# Side-chain changes in a minibinder directed at a phosphoribosyltransferase

Target, an alphaproteobacterial phosphoribosyltransferase or one domain of it: MVAGWMGFPYLSISTGLTYSYTIGYKLKDKTGEHWTARFIRFKDKNNKAEWGGATVFYEAVPALIKHLGVDPKRTTFVPALSSSEKTADANRAMCWIAKTCAEICGVQYRDNALSKQVHQKIHTIFSGDGRTAELDKAQYQSAKIDADHVFVFDDIITRGDTLSRIAQAVLAANPKCKVYGVAFAKAESVGYCPNPDNDQVPARWDDLWKKGEQEHDAKFKKG

Starting binder, 64 residues: GEIKYKVSKKGDVLILSGKDKDGRPFDLIFFLNYDVKKDLRKLIRLLIRQGQYDAAREVRKYLQ

The two are predicted to dock like this:
């Protein structure tokens, strides 16, 4: 795969999402695939992978925002919440990455715009009724956000159920805004990936991920 | 399964719009203001192997 970003219009159907963007796929049944392995290490909070992902997003996100042509003064980035968070933890990697992306793009960052209750991890619940019941416990809420465009940053999009609840909460408090998902990966089986045996993303993103990991090693990996 | 792409351009961005094996729409979004010539050549070879000659021809326009 040689895409700069992937987009998933089907995640917007009856969800409140205007659009959702990822760098690539996380292949559920090919975990040794190069990009999938990176996204797994990022989600597992490997510090080196967090620096790799940050370095990619610091270029890929500004390129996306430039392409979309949104007014920076009317655009806000917010972090999605983990299952265990009532509000975002600034030390979680996607939070400080999204904050830095906002600074680079000249847009607002709101770390506490979203809130919810604690719940089980949705991706571990395999029935649709069970996932709906657990997400209902979350009771996602949004503050007023003085923006026309709200970008919600997450690690991995699985079925989009979490992003749908977030988008509906944002729209309930901010009915005129547009809500977008941004993540490193969409989780899918390998049969959905056009190029499962080749690199999924452009060589530029591969080079940036490597650079970020090398910078981490140079700073911390001395013994 | 074969994926048939519709190729379009908006500014410096090339978009390949396809449907996955379940008919769900997805997009591949390429930034032409980066050095992507090697990546576009790989995409063209894949499209030709899949029999998507019209999409391959449209993508070739952006190798100049």
């Amino acid at each position: 795969m040689v895409a700069g970003w992937m987009g998933f219009p089907y995640l917007s159907i009856s969800t409140g999402l205007t659009y959702s963007y990822t760098i690539g796929y996380k292949l559920k049944d090919k975990t040794g695939e190069h990009w999938t392995a990176r996204f797994i290490r990022f989600k597992d909070k490997n510090n080196k992978a967090e620096w790799g992902g940050a370095t990619v997003f610091y270029e890929a996100v500004p390129a996306l925002i430039k392409h979309l042509g949104v007014d920076p003064k009317r655009t806000t980035f917010v972090p999605a919440l983990s299952s265990s968070e009532k509000t975002a933890d600034a030390n979680r990697a996607m939070c400080w990455i999204a904050k830095t992306c906002a600074e680079i793009c000249g847009v607002q960052y709101r770390d506490n715009a979203l809130s919810k209750q604690v719940h089980q991890k949705i991706h571990t619940i395999f029935s649709g009724d069970g996932r709906t019941a657990e997400l209902d416990k979350a009771q996602y809420q949004s503050a007023k956000i003085d923006a026309d465009h709200v970008f919600v940053f997450d690690d991995i999009i699985t079925r989009g159920d979490t992003l749908s609840r977030i988008a509906q909460a944002v729209l309930a408090a901010n009915p005129k805004c547009k809500v977008y998902g941004v993540a490193f990966a969409k989780a899918e089986s390998v049969g959905y990936c056009p190029n499962p045996d080749n690199d999924q993303v452009p060589a530029r993103w591969d080079d940036l991920w490597k650079k970020g990991e090398q910078e981490h090693d140079a700073k911390f990996k001395k013994g | 399964g074969e994926i048939k792409y519709k190729v379009s351009k908006k500014g410096d961005v090339l978009i390949l719009s396809g449907k996955d094996k379940d008919g769900r729409p997805f997009d591949l979004i390429f930034f032409l203001n980066y050095d992507v010539k090697k990546d576009l050549r790989k995409l063209i070879r894949l499209l030709i192997r899949q029999g998507q000659y019209d999409a391959a021809r449209e993508v070739r326009k952006y190798l100049q």

The binder's third strand pairs with the target strand spanning Gly4 to Gly7. Around this pairing lie the target's N-terminus, a helical face bearing Ala63, Leu64 and His67, and a stretch running from Glu188 to Arg204. All structures and binding effects come from computed models of the interface, not from measurement.

Each candidate is compared with the parent sequence, the best design so far, which stays in place unless a replacement is stated. Changes are always in the binder.

## The paired strand and adjoining helix

The first candidate combines D27E, I44V, L46F and Q52N. Asp27 hydrogen-bonds to the target's Gly7 backbone and Tyr19, Leu46 rests on target Asn195, and Ile44 and Gln52 make no lasting contact. With these changes, the binder is predicted to bind worse. Glu27 keeps both bonds and reaches target Pro9, while Phe46 turns to target Met1. Binder Phe26 loses target Met6, and binder Asp20 nears the like-charged target Glu188, either of which may be costly.

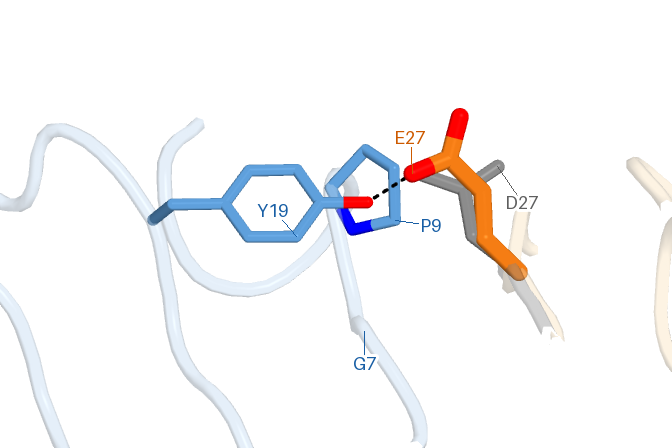
D27E beside target Gly7, Pro9 and Tyr19, with the old side chain gray, the new one orange and target residues blue. Here and below, any dashes link polar atoms that lie close in one sampled model; the text counts only contacts that most of the models share.

Y5H, L28S, I29L and D39N come next. Tyr5 grazes target Pro194, Leu28 covers target Met1, Ala3 and Met6, Ile29 pairs with the target strand and packs against its Trp5 and Tyr21, and Asp39 bonds to the target's Ala203 backbone. For this variant, the modelled interface binds far worse. No reliable binding geometry emerges, possibly because neighboring hydrophobic strand residues are disturbed together.

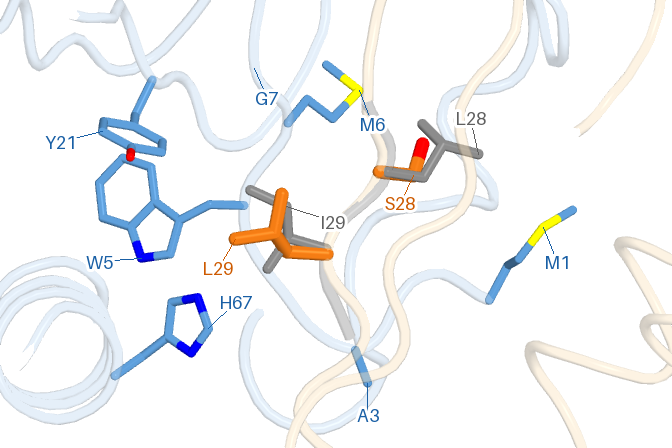
I29L and L28S near target Ala3, Trp5, Met6 and Tyr21.

L46I alone alters the helix residue lying against target Asn195. It has a roughly neutral predicted influence on binding. Ile46 has no persistent partner, suggesting that the leucine contact contributes little.

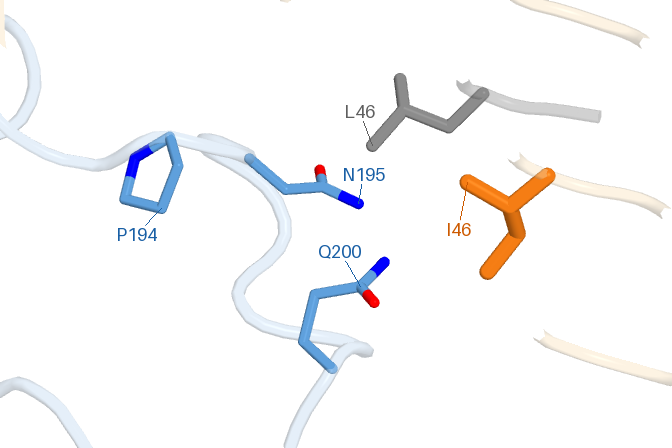
L46I near target Pro194, Asn195 and Gln200.

Another candidate joins V13T and Y34M to D27E and L46F. Val13 touches target His67, while Tyr34 bonds to target Glu59 and lies against its Ala63 and Arg204. If these changes are made, binding is expected to weaken. Thr13 adds a hydrogen bond to His67, Glu27 keeps its bonds and Phe46 meets target Asn195 and Asp199. However, Met34 only brushes target Met1, and the binder loses contacts with target Tyr192, losses that may outweigh the gains.

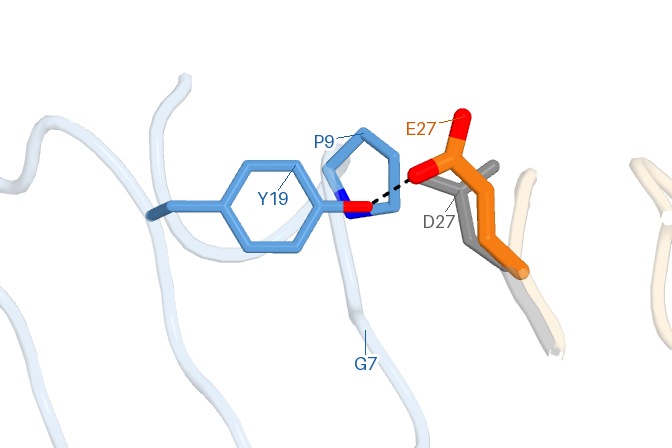
D27E with target Gly7, Pro9 and Tyr19.

D22F, L28A, F30L and F31Q alter a hydrogen bond to target Tyr192 (from Asp22) and much of the strand's nonpolar surface. Besides Leu28, this includes Phe30, on target Val2 and Ala3, and Phe31, against target Trp5, Ala63, Leu64 and His67. The variant's computed interface binds far worse. Phe22 cannot make the side-chain bond, Ala28 scarcely reaches the target, Leu30 holds Ala3 alone and Gln31 retains only Ala63. Lost hydrophobic burial is a likely cause.

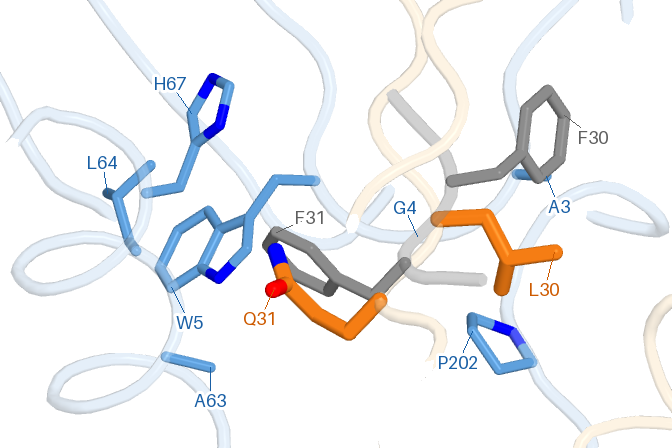
F31Q and F30L near target Ala3, Trp5, Ala63, Leu64 and His67.

D27E is then made by itself, lengthening the residue bonded to target Gly7 and Tyr19. The change favors binding in the prediction, and this candidate becomes the parent sequence. The contacts are unchanged and do not explain the gain, although an extra methylene might let the carboxylate meet Tyr19 with less strain. The earlier losses with D27E therefore probably arose from its companions.

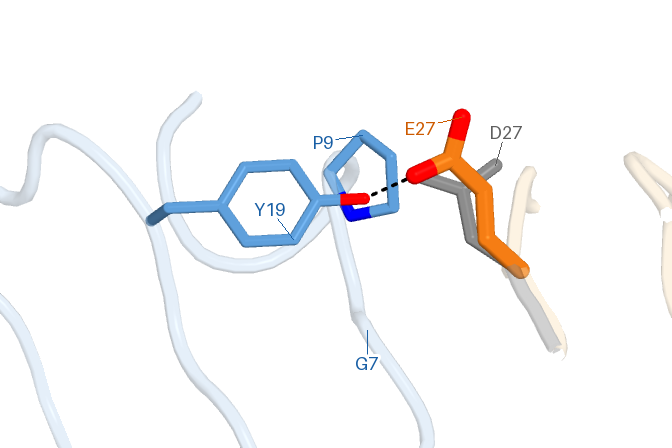
D27E alone, beside target Gly7, Pro9 and Tyr19.

## The loop and strand facing Tyr10, Glu188 and Tyr192 of the target

I3L, R24E, E27N and L28E are combined. Ile3 touches target Pro194, Arg24 forms a salt bridge with target Glu188 and packs against its Tyr10 and Tyr192, Glu27 bonds to target Tyr19, and Leu28 covers target Met6. With this set, the binder is predicted to bind far worse. It finds no dependable placement. Glu24 would face a like charge and Glu28 would bring charge onto a nonpolar patch, both plausible penalties.

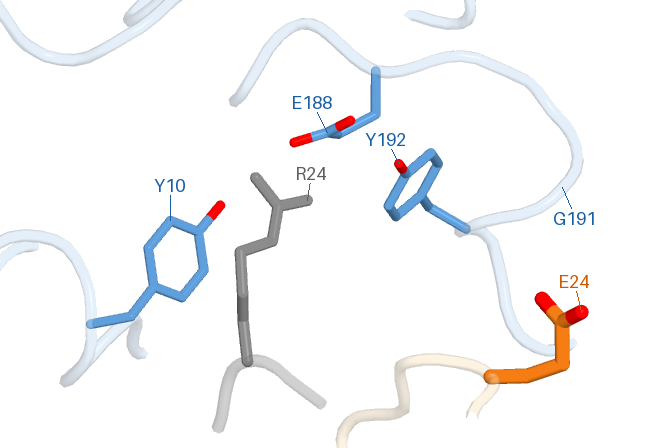
R24E, overlaid on the earlier design's pose, near target Tyr10, Glu188 and Tyr192.

The next candidate carries K21W, Y34S, K38Y and L46F. In the parent sequence, Lys21 touches target Tyr192, Tyr34 target Met1, and Leu46 target Pro194 and Asn195, while Lys38 has no regular partner. The modelled interface binds about as well as before. The binder shifts, with Trp21 spreading over target Tyr192 to Pro194 and Phe46 reaching target Asp199 and Gln200. Ser34 and Tyr38 remain unengaged. Other binder residues release Tyr192, so gains and losses may cancel.

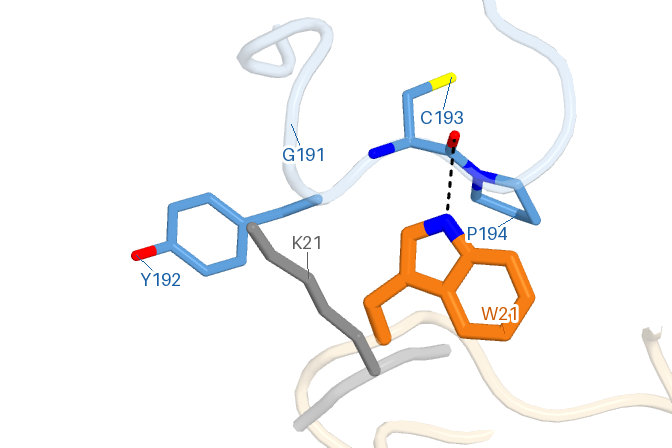
K21W against target Tyr192, Cys193 and Pro194.

I3V, V13A, R24I and L28F alter the residues contacting, respectively, the target's Pro194, His67, Glu188 and Met6. Together they disfavor predicted binding. Phe28 extends to target Asn195 and Gln200, but Val3 and Ala13 largely withdraw, and Ile24 keeps only target Tyr10. The larger ring apparently cannot compensate for the missing salt bridge and thinner packing.

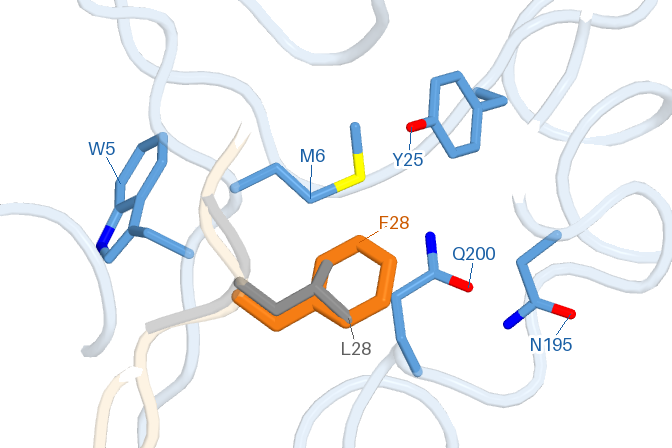
L28F near target Met6, Asn195 and Gln200.

R24S, P25E, K38I and L46V involve the salt-bridging Arg24, Pro25 on target Pro9 and Tyr10, the unengaged Lys38, and Leu46 beside target Pro194. If they are introduced, binding is expected to be much weaker. No convincing complex forms. Removing both the arginine and the rigid proline may unsettle this end of the strand.

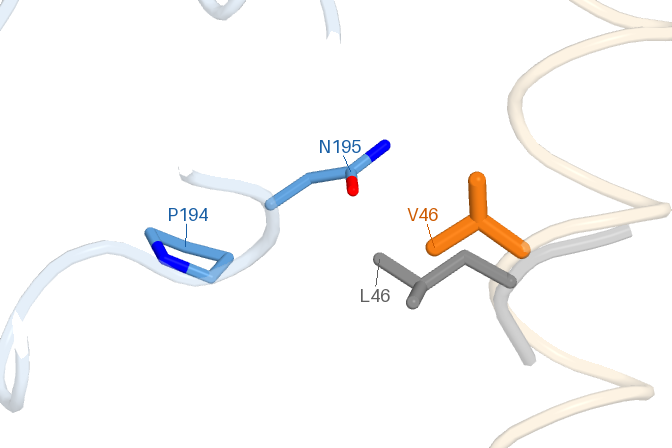
L46V, overlaid on the earlier design's pose, near target Pro194 and Asn195.

## Contacts along the target's Tyr192–Gln200 stretch

D22K, F30M, V36I and L46Y are made together. Asp22 bonds to target Tyr192, Phe30 now only skims target Ala3 and Gly4, Val36 lacks a stable contact, and Leu46 lies on target Pro194 and Asn195. This variant's computed interface binds better, and it becomes the parent sequence. Tyr46 keeps that packing and adds a hydrogen bond to the Pro194 backbone, while Ile36 reaches target Val2. Lys22 still rests on Tyr192, binder Lys21 gains a backbone bond to it, and Met30 remains marginal. The added bonds and packing may all contribute.

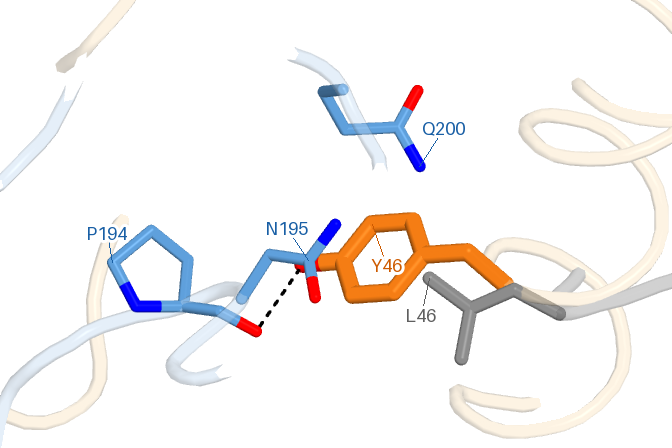
L46Y beside target Pro194, Asn195 and Gln200.

R24W, M30I, I36A and Y46K replace the salt bridge to target Glu188, light contacts with the target's N-terminal residues, and the bond to target Pro194. These changes strongly disfavor predicted binding. Trp24 retains only target Tyr10, while Ile30 and Ala36 remain near target Val2. Lys46 forms a salt bridge with target Asp199, which seemingly cannot replace the polar interactions surrendered.

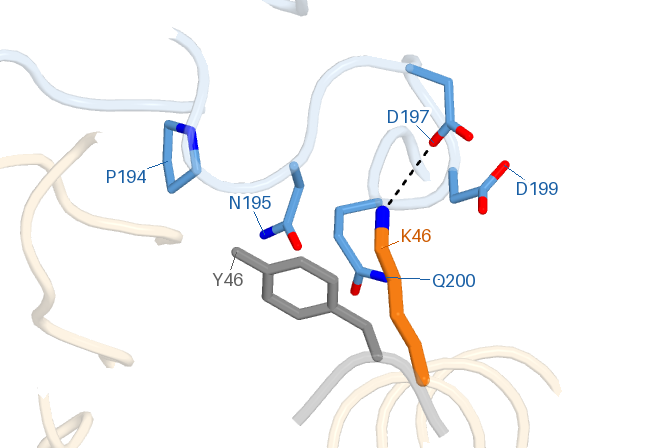
Y46K near target Pro194, Asn195, Asp199 and Gln200.

G18A, K22D, I36V and Y46F follow. Gly18 has no steady partner, Lys22 touches target Tyr192, Ile36 touches target Val2, and Tyr46 bonds to target Pro194. With these changes, the binder is predicted to bind less well. Ala18 stays unengaged, and Asp22 and Val36 keep the same partners. Phe46, lacking a hydroxyl, packs against target Asn195, Asp199 and Gln200 without the bond. Binder Lys21 also loses its backbone bond to Tyr192, so either loss could matter.

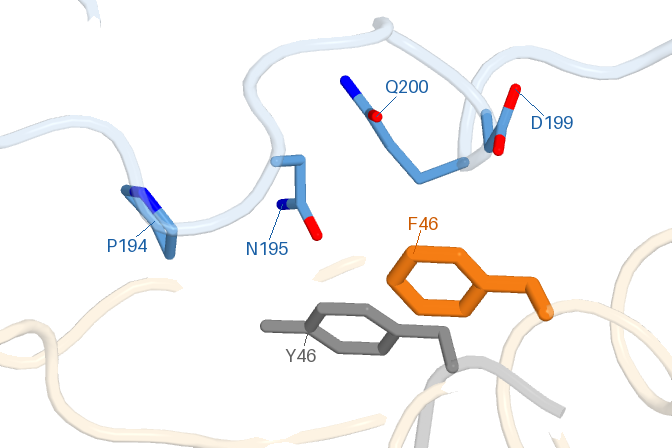
Y46F near target Pro194, Asn195, Asp199 and Gln200.

## The strand and loop beside the target's N-terminus

K22R, E27I, I29V and K42P affect Lys22 on target Tyr192, Glu27 bonded to target Tyr19, Ile29 against target Trp5 and Tyr21, and Lys42, which grazes target Asp199. The modelled interface binds far worse. Its geometry cannot be assigned with confidence. Isoleucine cannot supply the bond to Tyr19, valine offers less packing surface, and proline may distort the binder's helix.

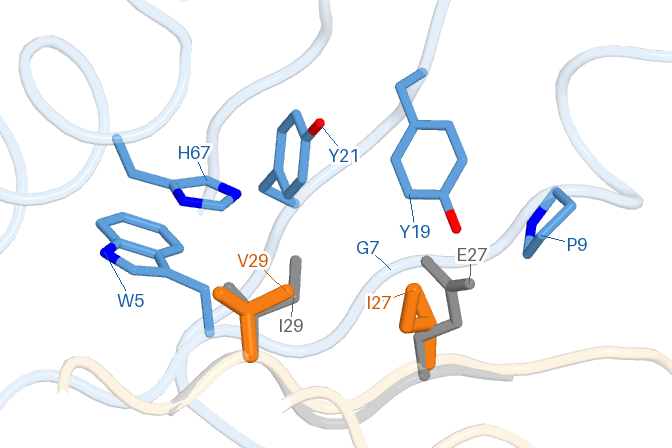
E27I and I29V near target Trp5, Gly7, Tyr19 and Tyr21.

S17T, N33P, Y34L and D35M alter largely unengaged positions. Only Tyr34 makes even light contact, with target Ala3, Glu59 and Ala63. The combination favors predicted binding and becomes the parent sequence. Leu34 packs against target Arg204 and Met35 against target Val2, while binder Lys10 gains a bond to the target's His67 backbone. Thr17 and Pro33 have no stable partners. A more hydrophobic loop, perhaps stiffened by proline, may suit this surface, though no single change is isolated.

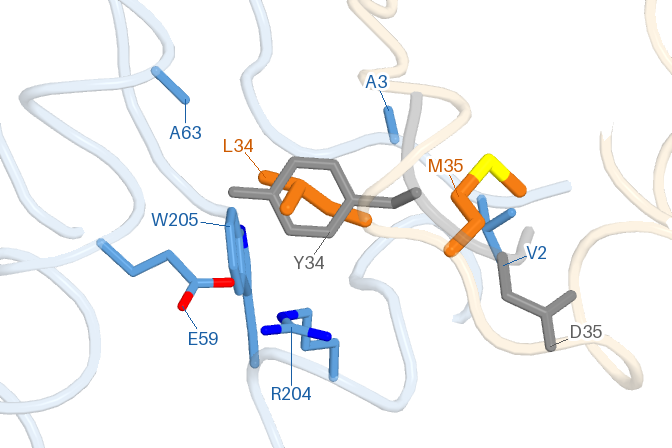
Y34L and D35M near target Val2, Ala63 and Arg204.

L28M, F31V, M35I and D39I are applied next. Leu28 covers target Met1, Ala3, Met6 and Gln200, Phe31 lies between the target's Trp5 and its helix, Met35 touches target Val2, and Asp39 bonds to target Ala203. If these are changed, binding is expected to fall sharply. No well-defined complex results. Valine probably underfills the phenylalanine site, and isoleucine cannot reproduce the aspartate's hydrogen bond.

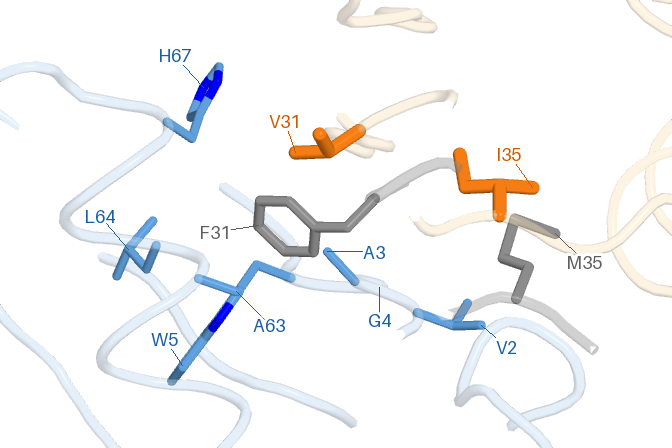
F31V and M35I near target Val2, Trp5, Ala63, Leu64 and His67.

L28S alone alters the residue spanning target Met1, Ala3, Met6 and Gln200. The variant's computed interface binds worse. Ser28 only brushes the target, and binder Phe31 and Leu34 lose target Gly4 and Arg204, respectively. A small polar side chain appears to leave this mostly nonpolar patch poorly covered.

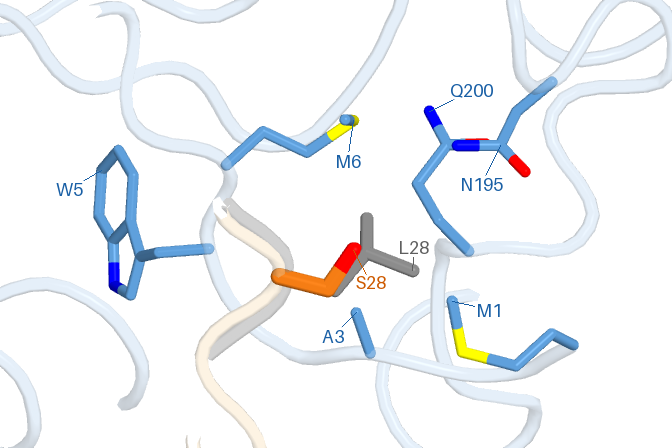
L28S near target Met1, Ala3, Trp5 and Met6.

M30F, L34Y, I36V and Y46F are combined. Met30 now lies along target Met1 to Ala3, and Leu34, Ile36 and Tyr46 touch the target's Arg204, Ala203 and Met1, respectively. The set strongly disfavors predicted binding. Tyr34 gains bonds to target Val2 and Lys66, but Phe30 and Val36 barely reach the target and Phe46 disengages. Looser packing around the target's N-terminus may outweigh the new bonds.

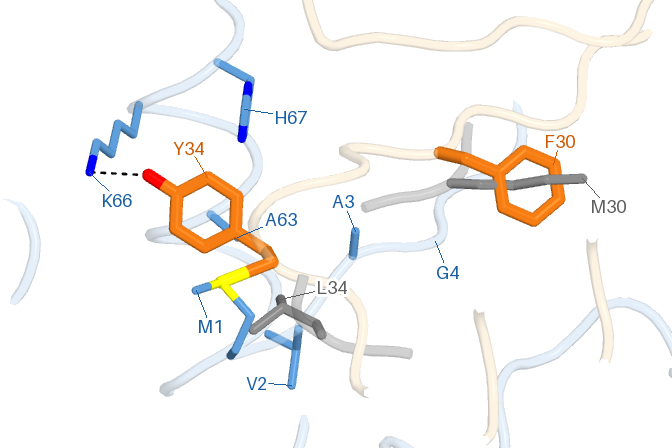
L34Y and M30F near target Met1, Val2, Ala3, Lys66 and His67.

## The resulting interface

The best design carries S17T, D22K, D27E, F30M, N33P, Y34L, D35M, V36I and L46Y. It is predicted to bind far better than the starting binder, with a confidently modelled interface.

Final sequence: GEIKYKVSKKGDVLILTGKDKKGRPFELIMFLPLMIKKDLRKLIRYLIRQGQYDAAREVRKYLQ

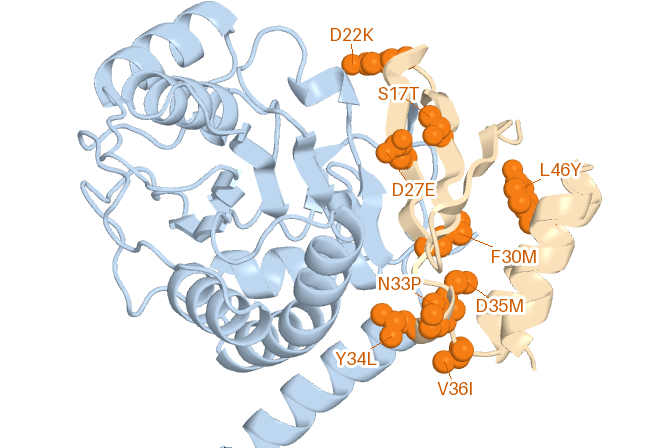
The whole final complex, with the target pale blue, the binder pale orange and side chains differing from the start as orange spheres.

The predictions favor a binder strand paired with target Gly4 to Gly7 and lined with substantial hydrophobic side chains: Leu28 over the target's Met6, Ile29 against its Trp5 and Tyr21, and Phe31 against its Ala63, Leu64 and His67. Binder Glu27 is preferred to aspartate opposite target Tyr19, and binder Arg24 and Asp39 appear worth keeping for target Glu188 and the Ala203 backbone. Aliphatic or methionine side chains at binder positions 30 and 34 to 36 seem to suit the target's N-terminus, Ala203 and Arg204. Tyrosine at binder position 46 accompanies the best designs, although its partner varies.

Only D27E, L28S and the neutral L46I are tested singly, so the other preferences are inferred from combinations. The predictions argue against small or polar residues on the strand's hydrophobic positions, against removing or reversing the charge at binder position 24, and against trading established packing for new peripheral contacts.